# Side-chain replacements in a minibinder for a MoaB/Mog domain

The target was a MoaB/Mog domain-containing protein from the FCB group of bacteria, and the binder was a helical minibinder of 64 residues.

Target sequence: MKHQPPIEIYSIGTELLSGQIQDTNSYWMAQQIAALGGYVRRIAILDDDVDELQSVLADACTRQTRMIITTGGLGPTPDDLTVSVLASILGVDVEVDEELVQHFMKSRDIAKREDVSEGLLKMATKPVGAIAHTNPAGVAPCVQATKDETTICAIPGPPR

Starting binder sequence: MSLIEEVIEIAKKKKSKRDGLVFLIFEYHNLKDYDKEEIESLVKILKLYLKEWLKEVEEEEEKQ

Here is the predicted structure of the unmutated complex.
Amino acid sequence: MKHQPPIEIYSIGTELLSGQIQDTNSYWMAQQIAALGGYVRRIAILDDDVDELQSVLADACTRQTRMIITTGGLGPTPDDLTVSVLASILGVDVEVDEELVQHFMKSRDIAKREDVSEGLLKMATKPVGAIAHTNPAGVAPCVQATKDETTICAIPGPPR
Amino acid sequence: MSLIEEVIEIAKKKKSKRDGLVFLIFEYHNLKDYDKEEIESLVKILKLYLKEWLKEVEEEEEKQ
């Protein structure tokens, strides 16, 4: 058994499960983590389904996983479920992060708060207590949360 | 000011090495299309943060 803390990687998207898009993100990320001395214990592709996401990610938190990395599910549409699922696992509400809104307004050249779309507000929403890491290009932020010993790192999918 | 200098400065301002590590993983994911020298520089700093986090976790497990 390895002494390294176990890391698990989950790629989220119906298009990955249907084979419409190849899941290169998980393997690329696993290669980088392994090259850096990390230990990836599990990689899985998950559907855009609240029950599956809840079940799998909650279970991952019970197995002494030290870091969970998810990719996808952070876009502006109703099928983007990652934030709400994480909030449920953490037992907290979601909140609009006004610093993220200001960041998006600046990066998208939006002058008035009232002109921020519902989709962009959704992308600025995170579980209460979570950390948002921003990208200067104005894409969805990385959402970081902690449940017990587990660090959860939700990364947006590739651009477009 | 270079992209790598900016990324390192942001990572250092995070409240912990764990938070910096998460930020660097996020940035590395976003830099897939960046040039080779930029990626190599980022990997070096990522390795330092990963090694420190792994040491912290190992020390925590020894206390359990």

The site spanned a target helix bearing N25, W28 and L36, strands bearing M67, H133 and I155, and nearby loops. None of these binders was made or tested, so all structures and outcomes are computed predictions. Each design was compared with the parent sequence, meaning the best one so far.

## L to K at position 3

Binder L3, in the first helix, had no steady contact with the target. Swapped into the parent sequence, lysine was predicted to impair binding. It found no partner either, while binder Q64 gained a hydrogen bond to target E149. The contacts did not explain the loss.

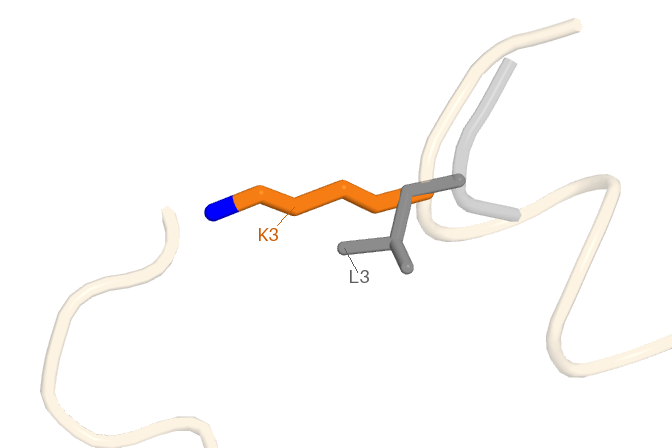
L to K at position 3, with no target residue near enough to draw; close-ups show old side chains gray, new ones orange and target residues blue. Here and below, any dashes link polar atoms that lie close in one sampled model; the description keeps to bonds found in a majority of the models.

## F to S at position 23, E to G at position 60

Binder F23, in the second helix, rested on target H133, and E60, in the third, formed a salt bridge with target R66. Basically, serine and glycine pushed predicted binding sharply downward. S23 only grazed H133, G60 made no steady contact, and binder E61 lost its own bridge to R66. Losing ring packing and charge pairing probably outweighed small gains elsewhere.

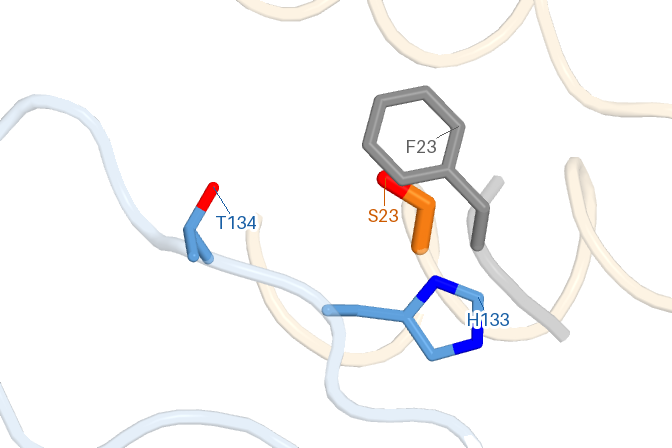
F to S at position 23, beside target H133 and T134.

## K to R at position 14, F to H at position 26

Binder loop residue K14 hydrogen-bonded to target H133, while F26 nestled among target H133, P141, C142, I155 and their neighbors. Arginine and histidine here were expected to lower affinity greatly. R14 lost the hydrogen bond. H26 bonded to the target's A140 backbone but gave up H133 and I155, suggesting that a smaller, polar ring filled this pocket poorly, though either replacement could have been responsible.

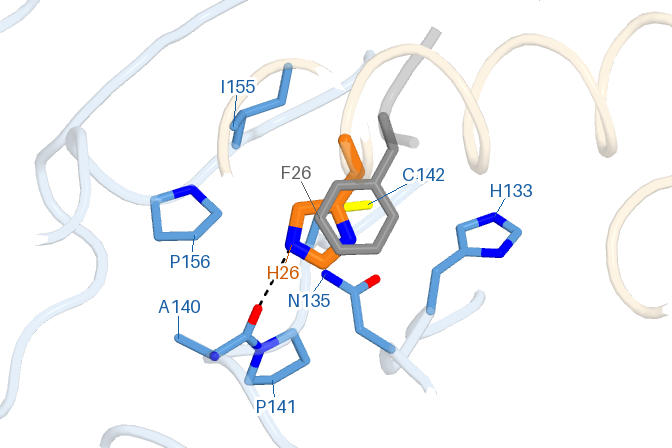
F to H at position 26, with target H133, A140, P141, C142 and I155.

## L to R at position 50

Binder L50, in the third helix, lay against target L36. With arginine there, the modelled binder appeared to bind far less tightly. No reliable pose emerged, plausibly because a long, charged side chain disrupted an oily contact between leucines.

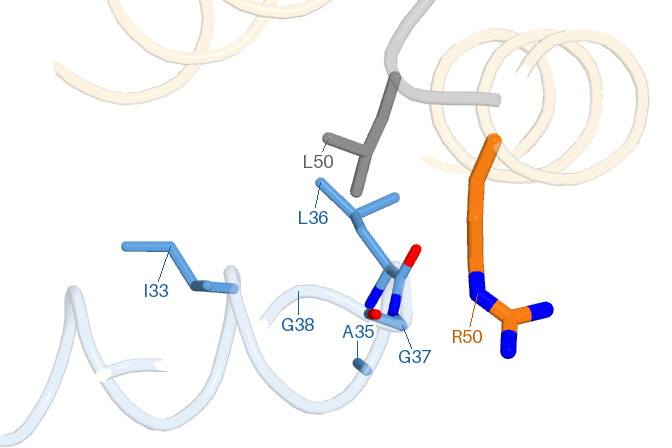
L to R at position 50, near target I33, A35 and L36.

## K to D at position 14, R to D at position 18

Binder K14 bonded to target H133, and R18 leaned on target T151. Under the double replacement with aspartate, predicted binding was much worse. The complex could not be modelled confidently. Short acidic side chains may have lacked the reach for either contact.

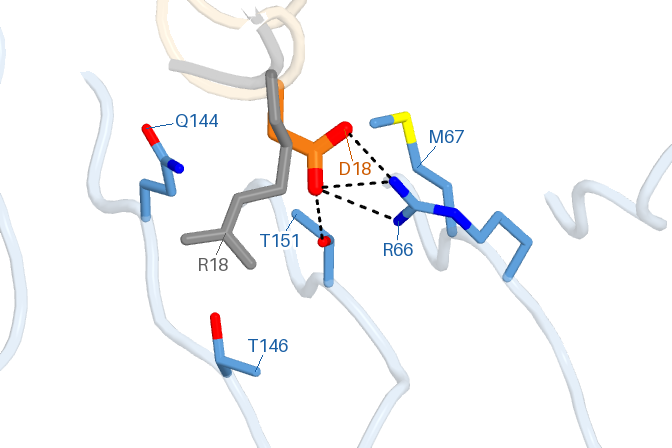
R to D at position 18, near target M67, Q144 and T151.

## K to G at position 14, F to K at position 26

Binder K14 and F26 both touched target H133, with F26 extending toward P141 and I155. Swapped into the parent sequence, glycine and lysine severely impaired predicted binding. The binder's placement became uncertain. Glycine offered no side chain to bond with, and lysine probably suited the largely nonpolar pocket badly.

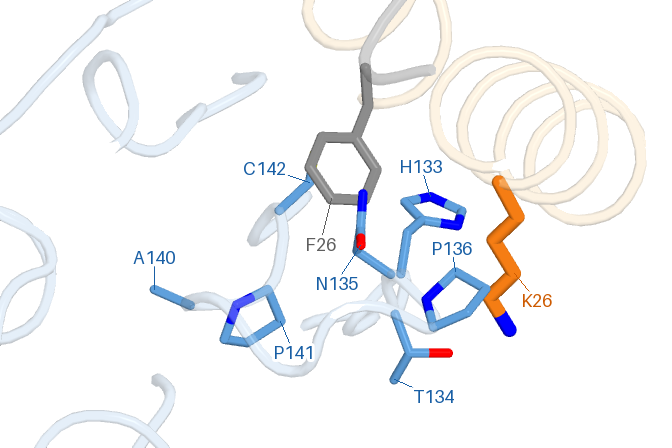
F to K at position 26, laid onto the parent's pose, with target H133, P141 and C142.

## I to V at position 25

Binder I25, in the second helix, only brushed target M67 and I155. Basically, valine pushed predicted binding steeply downward, leaving no trustworthy pose. Such light contacts hardly explained the cost of removing one carbon. Isoleucine's exact shape may have mattered for seating the helix.

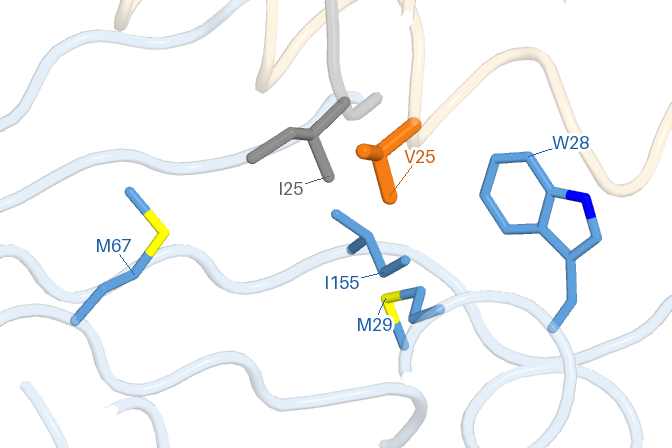
I to V at position 25, among target W28, M29, M67 and I155.

## D to L at position 19, Y to I at position 28

Binder D19 hydrogen-bonded to target Q144, and binder Y28 lay against target W28. Leucine and isoleucine in their places were expected to lower affinity substantially. No convincing complex formed in the model. The pair removed both a polar partner and an aromatic contact, and either might have mattered.

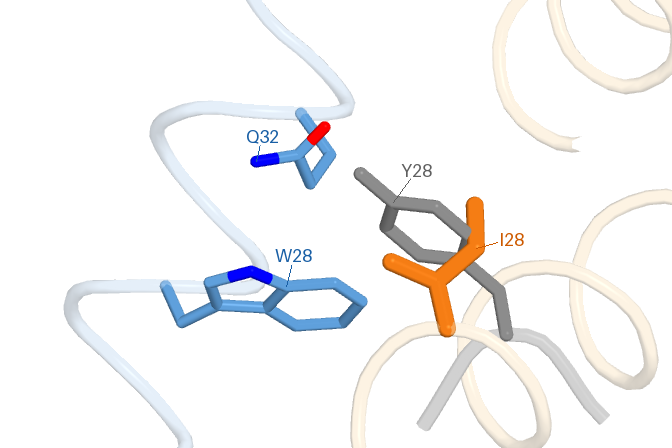
Y to I at position 28, beside target W28 and Q32.

## F to K at position 23, L to R at position 54

Binder F23 covered target H133, and L54 sat against target P5. With lysine and arginine, the binder appeared in the model to bind much less tightly, and its position was unresolved. Both replacements put charge where nonpolar side chains had met target rings, a likely mismatch.

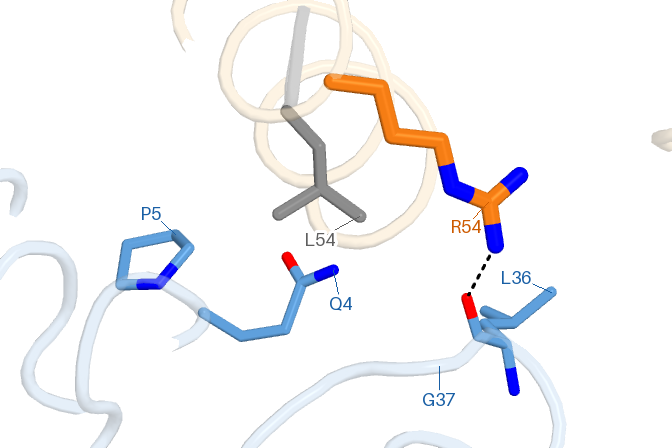
L to R at position 54, near target Q4, P5 and L36.

## R to Q at position 18, V to Y at position 22

Binder R18 touched target T151, and V22 fitted against target Q144 and C153. Under replacement with glutamine and tyrosine, computed binding was far worse. There was no dependable pose. Tyrosine may have been too bulky for valine's space, although its effect was not isolated.

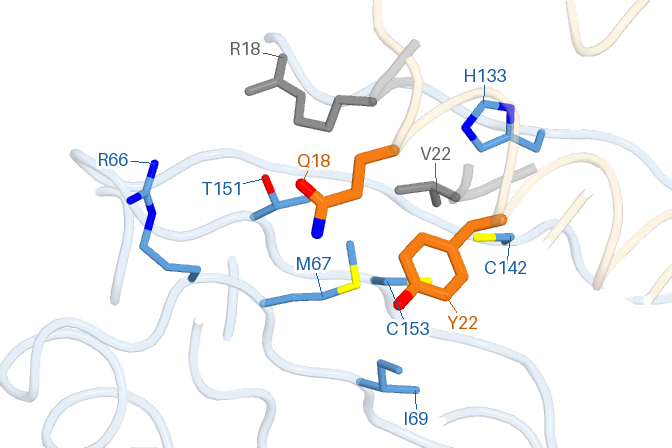
R to Q at position 18 and V to Y at position 22, laid onto the parent's pose, with target H133, T151 and C153.

## D to H at position 19, I to M at position 25

Binder D19 bonded to target Q144, while I25 skimmed target M67 and I155. Swapped into the parent sequence, histidine and methionine were predicted to impair binding heavily. No pose could be assigned with confidence. Histidine may have spoiled the hydrogen bond geometry, or flexible methionine may have fitted worse than branched isoleucine.

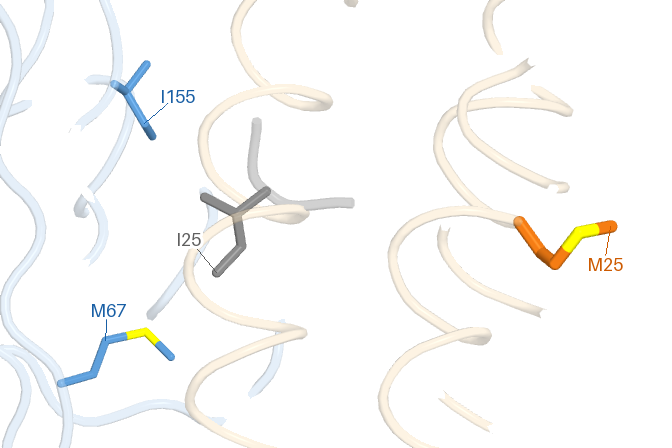
I to M at position 25, laid onto the parent's pose, with target M67 and I155.

## I to F at position 25, V to F at position 57

Binder I25 lightly met target M67 and I155, and V57 touched target P5 and R66. Basically, two phenylalanines pushed predicted binding far downward. F25 reached target M29, I33 and I69, and F57 added target H3 and Q4, but binder E61 lost its salt bridge to R66. The extra bulk may have shifted the helices unfavorably.

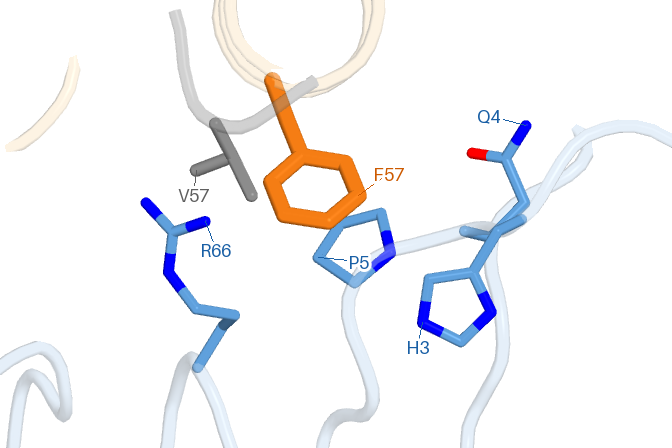
V to F at position 57, with target H3, Q4, P5 and R66.

## N to Q at position 30

Binder N30, in the second helix, scarcely reached target N135. Glutamine in the binder was expected to raise affinity. Q30 hydrogen-bonded to target N135 and the G157 backbone and rested on P159, while binder F23 and E27 gained contact with target P136. One extra methylene apparently brought the amide within reach of both loops. This design became the parent sequence.

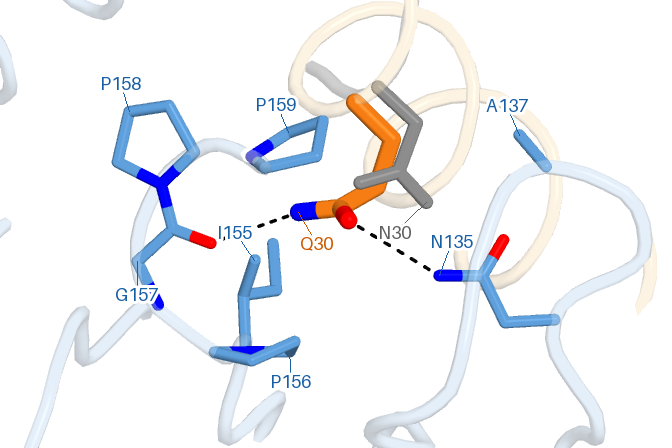
N to Q at position 30, with target N135, G157 and P159.

## L to K at position 3, Q to L at position 64

In the new parent, binder L3 lay on target P136 and A137, and terminal Q64 grazed target E149. With lysine and leucine, the binder was predicted to bind far less tightly. Neither made steady contact, binder F23 and E27 left P136, and F26 lost target I155. Losing leucine's nonpolar contact may have unsettled the neighboring packing.

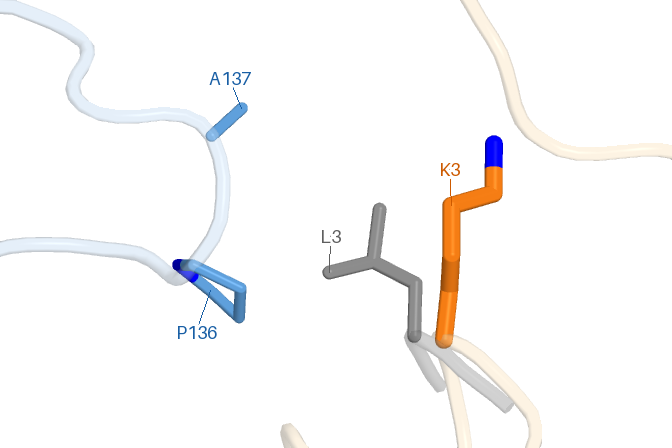
L to K at position 3, beside target P136 and A137.

## H to Y at position 29, K to R at position 32

Binder H29 touched target N25, W28, M29, I155 and P158. Binder loop residue K32 bonded to N25 and touched W28 and P158. Under replacement with tyrosine and arginine, predicted binding was better. Both let go of P158, but Y29 added a hydrogen bond to N25 and reached target T71, while R32 kept N25 and W28. The larger ring may have filled the site better, though arginine could also have contributed. Both were carried forward.

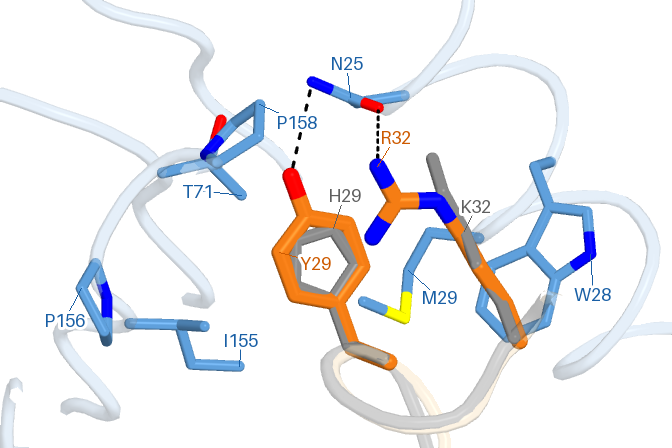
H to Y at position 29 and K to R at position 32, with target N25, W28, M29 and T71.

## D to V at position 19, E to M at position 27

Binder D19 bonded to target Q144, and E27 leaned on target P136. Swapped into the parent sequence, valine and methionine greatly impaired predicted binding, with no credible pose. Every replacement of D19 had now fared badly, hinting that its hydrogen bond mattered, although each came with another change.

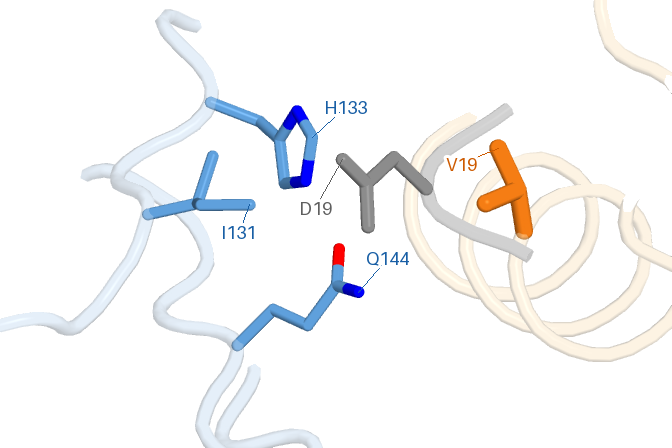
D to V at position 19, near target I131, H133 and Q144.

## R to L at position 18

Binder R18 rested against target T151. Basically, leucine left predicted binding about where it was. L18 kept the contact, suggesting that arginine's carbon chain mattered more than its charge. The parent sequence was retained.

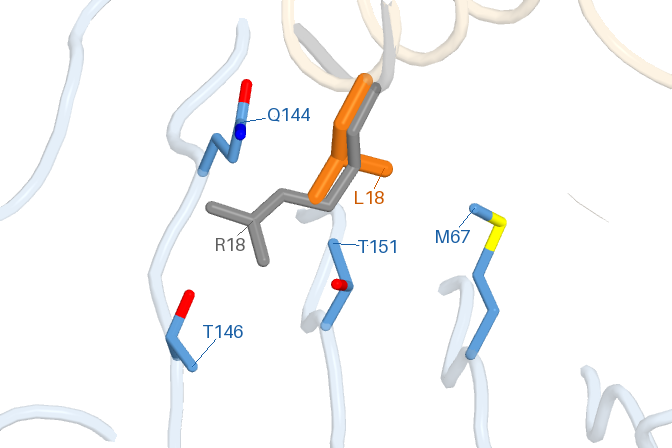
R to L at position 18, near target M67, Q144 and T151.

## V to I at position 7, Y to F at position 29

Binder V7, in the first helix, just reached target P136, while Y29 bonded to target N25 and lay among W28, M29, T71 and I155. Isoleucine and phenylalanine were expected to leave affinity roughly intact. I7 took up contact with P136 as binder I10 lost it. F29 gave up the hydrogen bond but added target G157 and P158, so the hydroxyl seemed dispensable in this pairing. Neither replacement was kept.

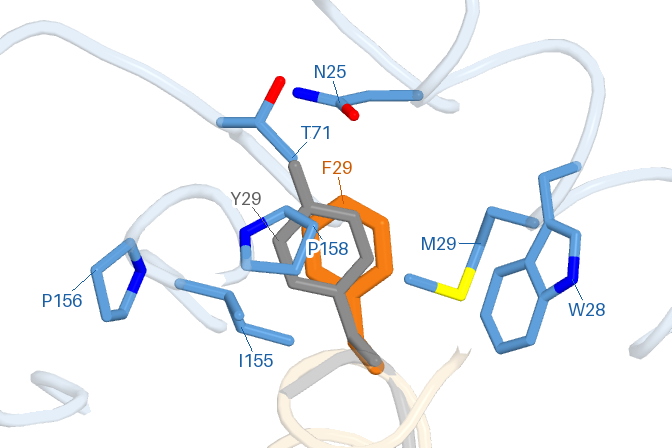
Y to F at position 29, with target N25, W28, T71 and P158.

## L to I at position 54, E to K at position 58

In the third helix, binder L54 sat on target P5, and E58 barely met target K2. With isoleucine and lysine, the modelled binder appeared to bind more tightly. I54 preserved the P5 contact, and K58 lay along target Q4 and hydrogen-bonded to it. That bond was a plausible source of the gain, but the replacements were not separated. Both were kept.

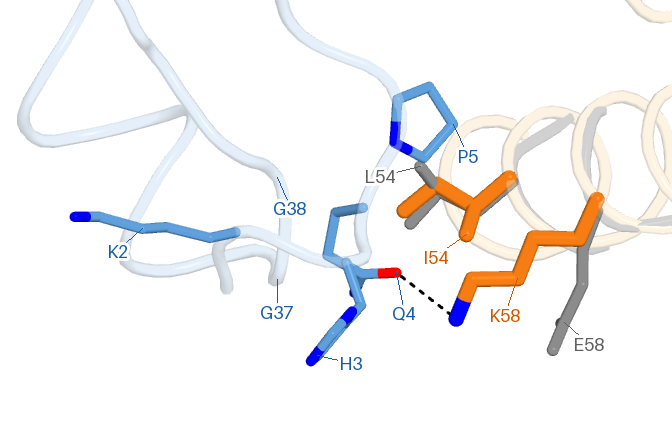
L to I at position 54 and E to K at position 58, with target K2, Q4 and P5.

## The final design and the target's preferences

That last design was the best overall, with a confidently modelled interface and far better predicted binding than the start. It carried Y29, Q30, R32, I54 and K58.

Final binder sequence: MSLIEEVIEIAKKKKSKRDGLVFLIFEYYQLRDYDKEEIESLVKILKLYLKEWIKEVKEEEEKQ

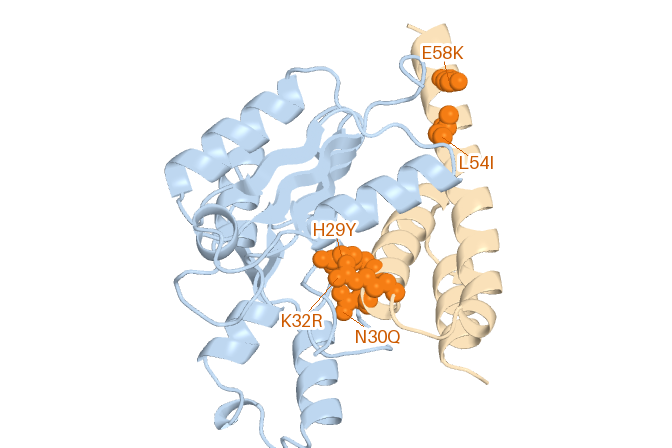
The final complex, with the target pale blue, the binder pale orange and side chains that differ from the start as orange spheres.

The predictions favored a largely nonpolar core on the binder's second helix: compact V22, isoleucine at 25, phenylalanines at 23 and 26 around target H133, and aromatic rings at 28 and 29 by target W28. Leucine suited binder position 3 near target P136 and position 50 against target L36, while isoleucine suited 54 against target P5. Position 18 accepted arginine or leucine.

Around that core, the models favored polar side chains with the right reach, most clearly glutamine at 30 for target N135 and G157. Other pairings, supported only by combined replacements, were binder K14 with target H133, D19 with Q144, R32 with N25, K58 with Q4, and E60 and E61 with R66. The predictions argued against putting charge on the core's nonpolar contacts, adding bulk at 22 or 57, or reshaping I25.